Designing a minibinder against a Steitzviridae coat protein

The target is a coat protein from the Steitzviridae, a family of RNA bacteriophages.

Target sequence: MAFGATLTLPQVGGNIVLNRINQDGYSSEYLFKDATQQYVAKVRHSKVNRGTKAAPLMYDRHNVEVTQTVYAAGAVAEYYRKVYFVTEQLPSDTNVILADALFDWGLVTANENLTGLLGWQS

Starting binder, 66 residues: SADRQIMEFGFEDRPADGSDDTLSNTVTLDLPRDDTPANRAANQQQFQKLQDALQSFADAVAARDA

The two are predicted to dock like this:
Amino acid sequence: MAFGATLTLPQVGGNIVLNRINQDGYSSEYLFKDATQQYVAKVRHSKVNRGTKAAPLMYDRHNVEVTQTVYAAGAVAEYYRKVYFVTEQLPSDTNVILADALFDWGLVTANENLTGLLGWQS
Amino acid sequence: SADRQIMEFGFEDRPADGSDDTLSNTVTLDLPRDDTPANRAANQQQFQKLQDALQSFADAVAARDA
């Protein structure tokens, strides 16, 4: 899973485009912000051994976390929703990004209200 | 034989009433990669597990906010 200068979160009524504001060799941070709310996405990459010490089986691990914070307005206090997911696959896995396929499947086959609760729709 | 693909999903929701009554939930899916009839059935069960966890979380949020 690789991320460029932007992350796009599809929503009803239009996409939310987050711009990269931080990066190092293993992580990236992305931000969308306007007068009423912000989205912060954090992407981290690592490796994990799913085998044994004597017979290692190294998986690539990817962690994506998105936090939507809606600023306080009138009588409504500031609140947030957070969704994260982790994928792990062998480096030789050449399939498309599993997380994207799962979200596409959820939008087609799951109740639209349930996919809205993942924080992709505000 | 199939390599496994692991996905973990986490959800948090902080209420708009100024309290710290944050709800959270986590679900882990273990998905076989190879396309076989048995694996397709297992994948459907794993996706249903995610849908059920999302619904349960939504219900908990609704109950907290009621």
């Amino acid at each position: 899973m690789a991320f460029g200068a932007t992350l796009t979160l599809p929503q009803v009524g239009g996409n939310i485009v987050l711009n990269r504001i931080n990066q190092d060799g293993y992580s990236s941070e992305y931000l969308f912000k306007d007068a009423t709310q912000q989205y912060v996405a954090k992407v981290r990459h690592s490796k994990v051994n799913r085998g044994t010490k004597a017979a290692p089986l190294m998986y690539d691990r990817h962690n994506v976390e998105v936090t939507q914070t809606v600023y306080a307005a009138g009588a409504v206090a500031e609140y947030y929703r957070k969704v994260y997911f982790v994928t792990e696959q062998l480096p030789s896995d050449t399939n498309v990004i599993l997380a994207d396929a799962l979200f596409d499947w959820g939008l087609v086959t799951a109740n639209e209200n349930l996919t809205g609760l993942l924080g992709w729709q505000s | 034989s199939a390599d496994r693909q692991i996905m973990e999903f986490g959800f948090e929701d902080r209420p708009a009433d100024g309290s710290d009554d944050t709800l959270s939930n986590t679900v882990t899916l273990d998905l076989p990669r190879d396309d076989t009839p048995a694996n397709r059935a297992a994948n459907q069960q794993q996706f249903q597990k995610l849908q059920d966890a999302l619904q349960s979380f939504a219900d908990a949020v609704a109950a907290r906010d009621a």

The site combines a beta strand, running from target Tyr79 to Gln89, with a largely hydrophobic helical surface that includes Leu98, Leu102 and Trp105. The binder's first strand pairs with the target strand, and its helix lies against the target helices. All structures and effects on binding here are computed, not measured, and may be mistaken. Mutations are always in the binder, and each mutant is built on and compared with the reference, the best design so far.

Met7Phe changes a first-strand methionine that rests against target Thr87, Leu98, Ala99 and Leu102. The mutant is expected to be a far weaker binder. It has no reliable placement on the target, so there are no new contacts to explain why.

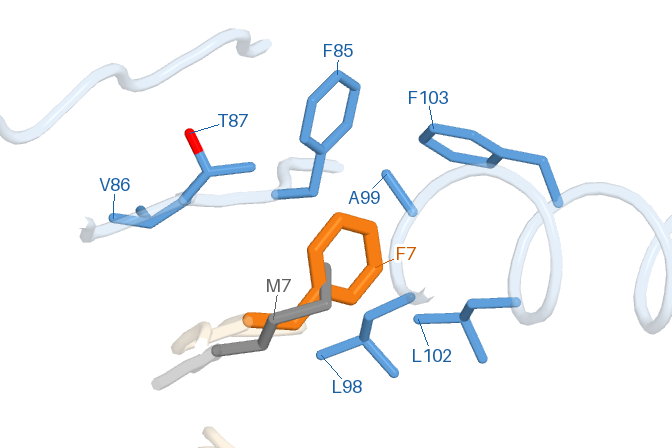
Met7Phe near target Thr87, Leu98 and Leu102, with the old side chain gray, the new one orange and target residues blue. These views use one predicted model apiece and draw its polar contacts as dashes; the description keeps to bonds found in a majority of the models.

Asn43Trp replaces a helix residue that has no consistent target contact. This is predicted to strengthen binding, and the mutant becomes the reference. The indole lies against target Ile97, Leu98 and Ala101, probably burying hydrophobic surface that the small, polar asparagine leaves uncovered.

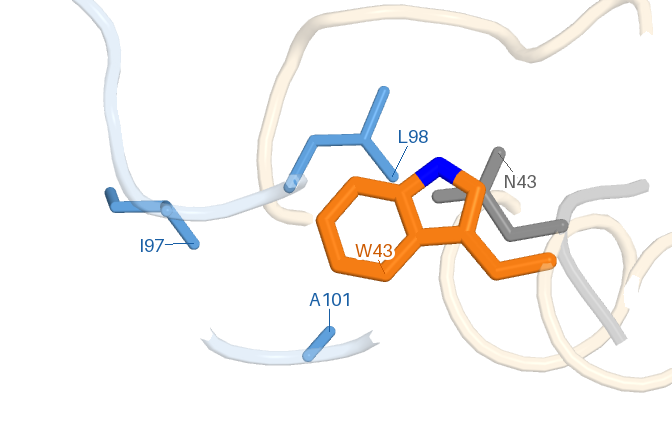
Asn43Trp beside target Ile97, Leu98 and Ala101.

In Glu8Tyr+Phe9Pro+Ala16Met+Arg40Met, the original Glu8 hydrogen-bonds to target Tyr84 and Val86, Phe9 contacts target Phe85 and Leu102, Ala16 meets target Ala77 and Tyr79, and Arg40 grazes target Ile97 and Ala101. A far weaker binder is expected, and no dependable complex emerges. Proline is a plausible culprit, since it disrupts strands and here replaces a packed ring, but its effect is not isolated.

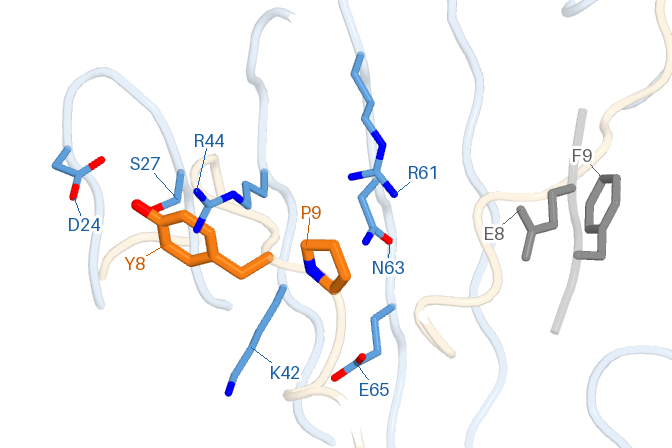
Glu8Tyr+Phe9Pro overlaid on the reference pose, with target Arg61, Asn63 and Glu65.

Ala2Lys+Arg14Ile+Gln51Tyr alters an alanine near target Leu90, a strand arginine paired with target Tyr80, and a helix glutamine against target Trp105. The combination is predicted to weaken binding greatly. The binder's position becomes uncertain, leaving the cause unresolved.

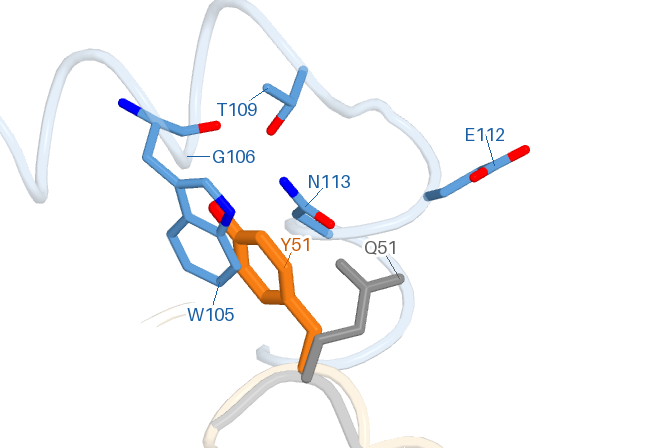
Gln51Tyr overlaid on the reference pose, near target Trp105 and Asn113.

Gln51Ala shortens that same glutamine on target Trp105. Predicted binding is about unchanged, and the reference stays. Alanine still touches the tryptophan, which suggests that the amide adds little here.

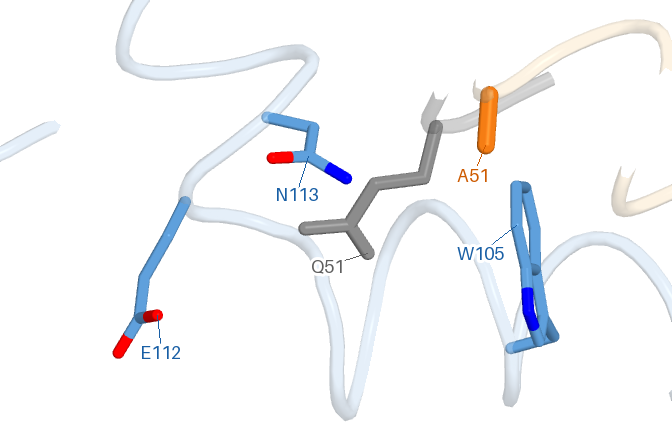
Gln51Ala with target Trp105, Glu112 and Asn113.

Ile6Asn+Met7Phe+Thr22Val changes an isoleucine skimming target Val86, Thr87 and Glu88, the methionine now on target Thr87 and Leu98, and a loop threonine near target Tyr80. This mutant is expected to be a stronger binder and takes over as the reference. Binder Phe7 contacts target Thr87, Leu98, Ala99 and Leu102, while the other two positions still touch only lightly. The ring may fill this hydrophobic hollow more fully. Yet Met7Phe alone fares badly in the starting design, so its effect seems to depend on binder Trp43, the accompanying mutations, or both.

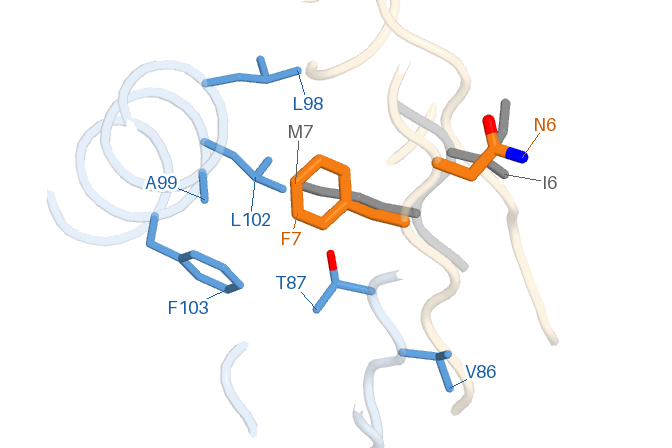
Ile6Asn+Met7Phe with target Val86, Thr87, Leu98 and Leu102.

Asp17Asn+Asn25Val+Pro32Leu+Ala58Gln involves an aspartate grazing target Ala77, a proline grazing target Leu98, and two residues without steady contacts. The set is predicted to strengthen binding and is carried forward. Binder Gln58 now brushes target Asn113, and binder Gln5 meets target Gln89 and shifts a hydrogen bond from target Thr87 to Asp93. The mutated residues' own contacts hardly explain the gain, which may reflect a small adjustment of the fold or its seating.

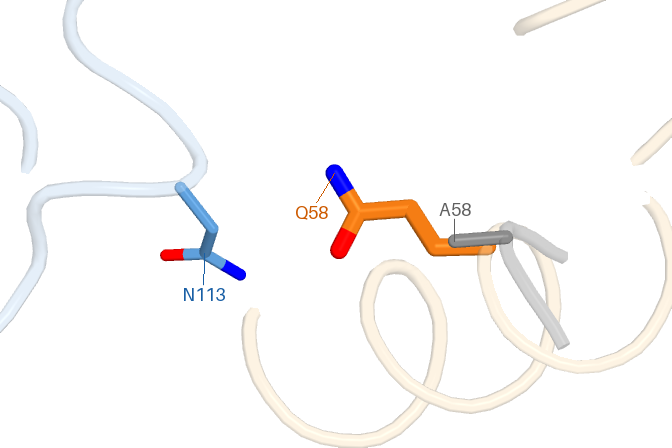
Ala58Gln beside target Asn113.

Leu54Tyr replaces a helix leucine lying on target Asn113 and Leu114. The mutant is expected to bind about equally well and is not kept. Tyrosine retains both contacts, so there appears to be room for a ring, though no benefit.

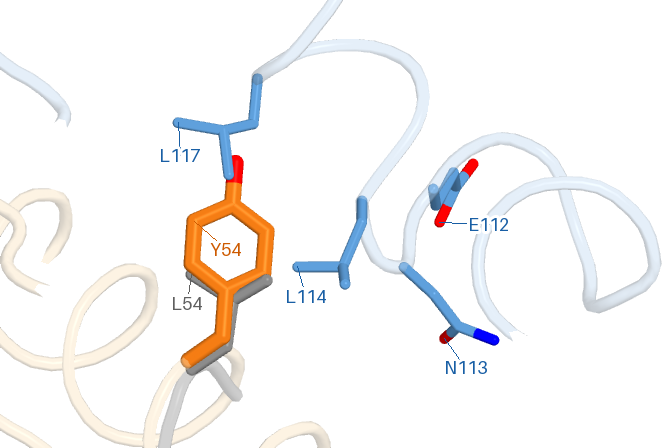
Leu54Tyr with target Asn113, Leu114 and Leu117.

Gln51Arg exchanges a glutamine that now touches target Trp105 and hydrogen-bonds to target Asn113. Little change in binding is predicted, and glutamine stays. Arginine keeps only the tryptophan contact, implying that the hydrogen bond is dispensable.

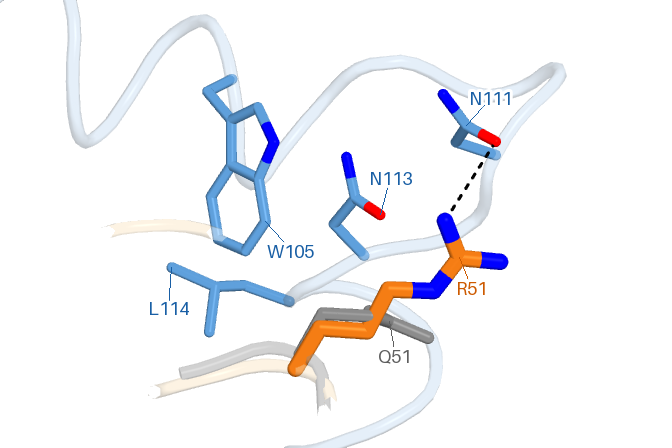
Gln51Arg with target Trp105 and Asn113.

Asp35Met changes a loop aspartate resting on target Ile97. It is predicted to weaken binding sharply. Methionine still touches that isoleucine, but binder Gln5 loses its contacts with target Gln89 and Asp93. Aspartate often shapes loops through local hydrogen bonds, and losing such a role might outweigh a better hydrophobic match.

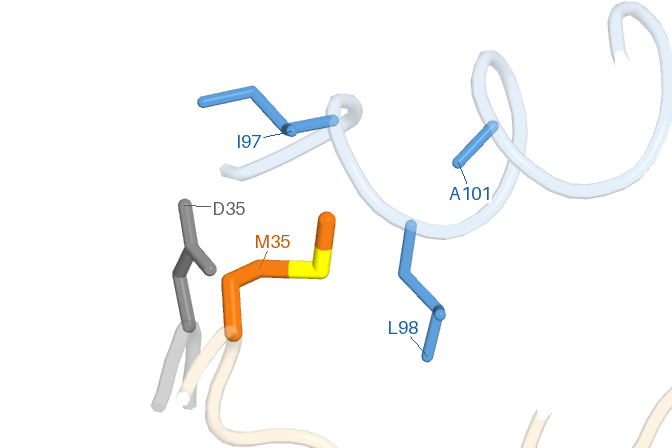
Asp35Met near target Ile97, Leu98 and Ala101.

Phe7Asp+Phe11Leu+Phe47Ser+Leu54Ala replaces binder Phe7 in its hollow, Phe11 on target Val83 and Leu117, Phe47 on target Leu98, Ala101, Leu102 and Trp105, and Leu54 on target Asn113 and Leu114. The result is expected to be a much weaker binder. No convincing bound arrangement remains, probably because much nonpolar surface is removed and a charge is placed among leucines.

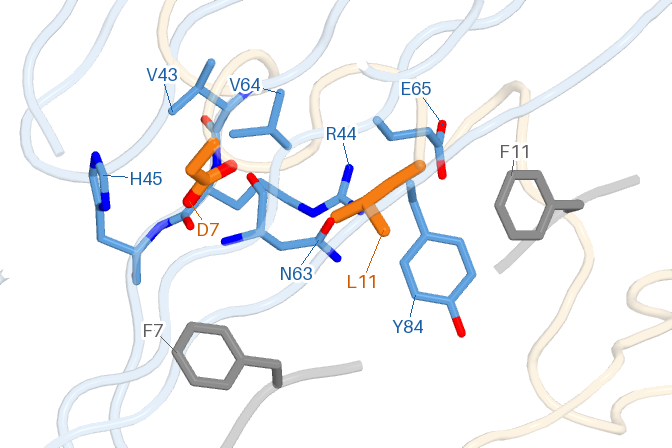
Phe7Asp+Phe11Leu overlaid on the reference pose, with target Val43, Val64 and Tyr84.

Arg4Trp+Phe7Trp+Gly10Val+Leu54His revisits binder positions 7 and 54, along with an arginine lightly touching target Tyr59 and Asp93, among others, and a glycine paired with the backbone of target Tyr84. These mutations are predicted to weaken binding severely, and the binder cannot be placed with confidence. Tryptophan at 7 or valine at 10 may crowd the paired strands, though neither is tested alone.

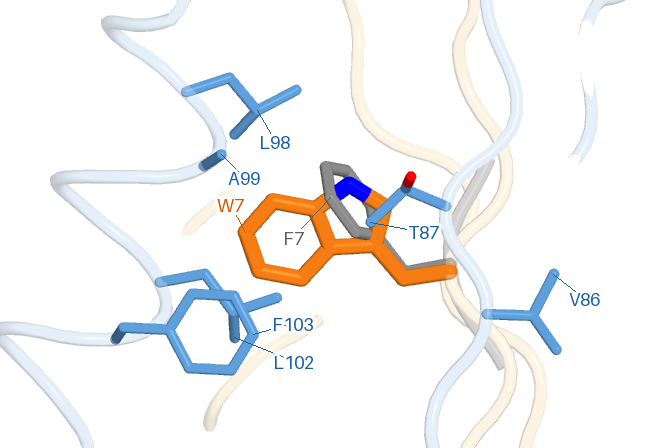
Phe7Trp overlaid on the reference pose, near target Thr87, Leu98 and Leu102.

Phe11Tyr+Val22Lys+Leu32Asn+Leu54Met changes the ring on target Val83 and Leu117, two residues grazing target Tyr80 and Leu98, and the leucine on target Asn113 and Leu114. A weaker binder is expected. Binder Tyr11 keeps the ring's contacts, but Asn32 loses touch and Met54 only brushes target Leu114 and Leu117. Looser packing may contribute, as may a hydroxyl in nonpolar surroundings.

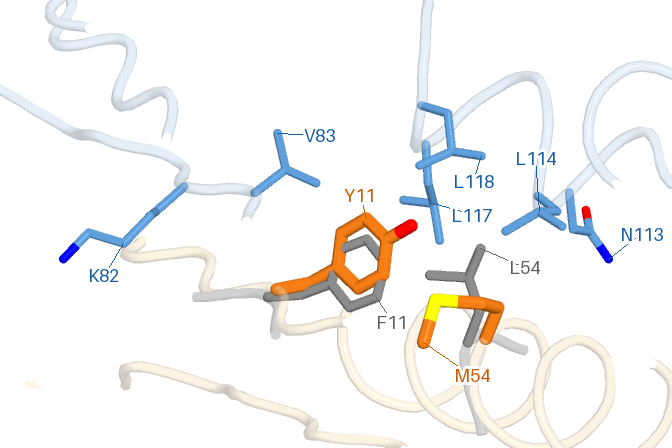
Phe11Tyr+Leu54Met with target Val83, Leu114 and Leu117.

In Phe9His+Asn17Phe+Arg40Phe+Leu50Glu, the original Phe9 sits against target Phe85, Leu102 and Phe103, Leu50 rests on target Trp105, and the other two make only glancing contacts. The mutant is expected to be a far weaker binder and has no trustworthy placement. Putting polar groups at two hydrophobic contacts is a likely cause.

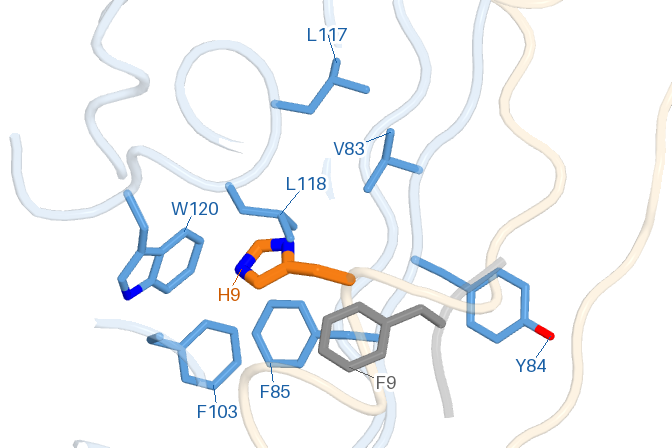
Phe9His overlaid on the reference pose, near target Phe85 and Phe103.

Arg4Val+Phe11Val+Ala16Leu alters the arginine near target Tyr59, the ring on target Val83 and Leu117, and the alanine on target Ala77 and Tyr79. It is predicted to weaken binding. Binder Leu16 preserves the alanine's contacts, whereas Val11 merely grazes target Lys82 and Leu118. Valine is probably too short to stand in for the ring.

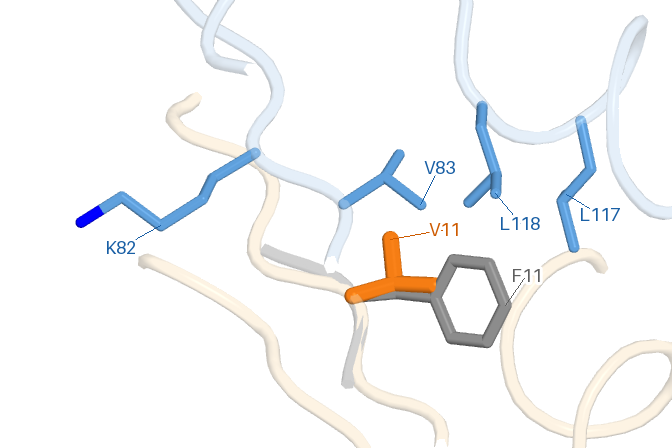
Phe11Val with target Lys82, Val83, Leu117 and Leu118.

Arg4Leu+Leu32Thr+Gln48Met+Leu50Val changes three residues skimming target Tyr59, Leu98 and Trp105, respectively, and a leucine set firmly against that tryptophan. A much weaker binder is expected. Binder Val50 no longer holds a target contact, and Gln5 lets go of target Gln89 and Asp93. These losses apparently outweigh a new salt bridge from binder Glu12 to target Lys82.

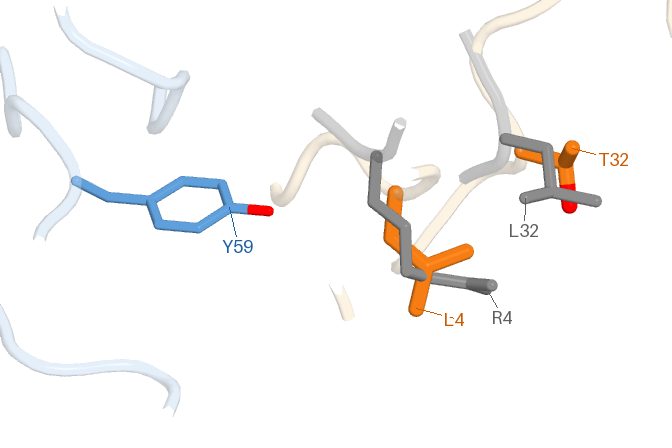
Arg4Leu+Leu32Thr with target Tyr59.

The best design carries Ile6Asn+Met7Phe+Asp17Asn+Thr22Val+Asn25Val+Pro32Leu+Asn43Trp+Ala58Gln. It is expected to be a far stronger binder than the start, and its interface is modelled with confidence.

Final sequence: SADRQNFEFGFEDRPANGSDDVLSVTVTLDLLRDDTPANRAAWQQQFQKLQDALQSFQDAVAARDA

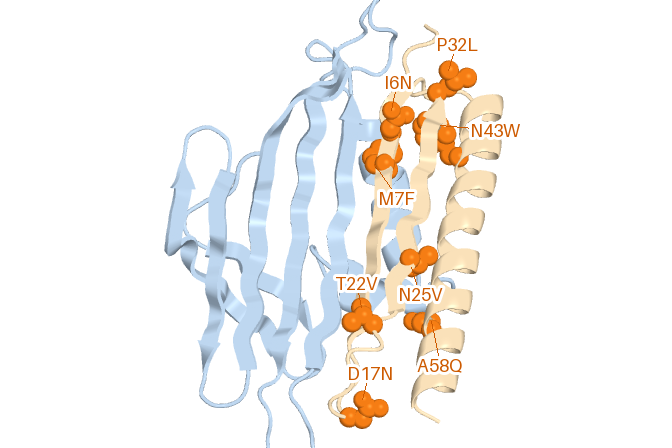
The final complex, with the target pale blue, the binder pale orange and side chains that differ from the start as orange spheres.

The predictions favor a binder that extends the target's sheet, with backbone hydrogen bonds from binder positions 6, 8, 10, 12 and 14 to target Glu88, Val86, Tyr84, Lys82 and Tyr80. Between these, phenylalanines at 7, 9 and 11 reach hydrophobic surface between the target's strand and helices, although Phe7 is favored only alongside other changes. On the binder helix, large nonpolar side chains are preferred: Trp43, the one gain traced to a single mutation, covers target Ile97, Leu98 and Ala101, while Phe47 and Leu50 meet target Trp105. Position 54 accepts leucine or tyrosine, and position 51 accepts glutamine, alanine or arginine.

At the polar rim, the predictions favor keeping binder Asp35, with Gln5 and Arg33 engaging target Asp93. On the less certain evidence of combined mutations, they disfavor proline in the pairing strand, further bulk at positions 7 and 10, and smaller or more polar replacements at the hydrophobic contacts.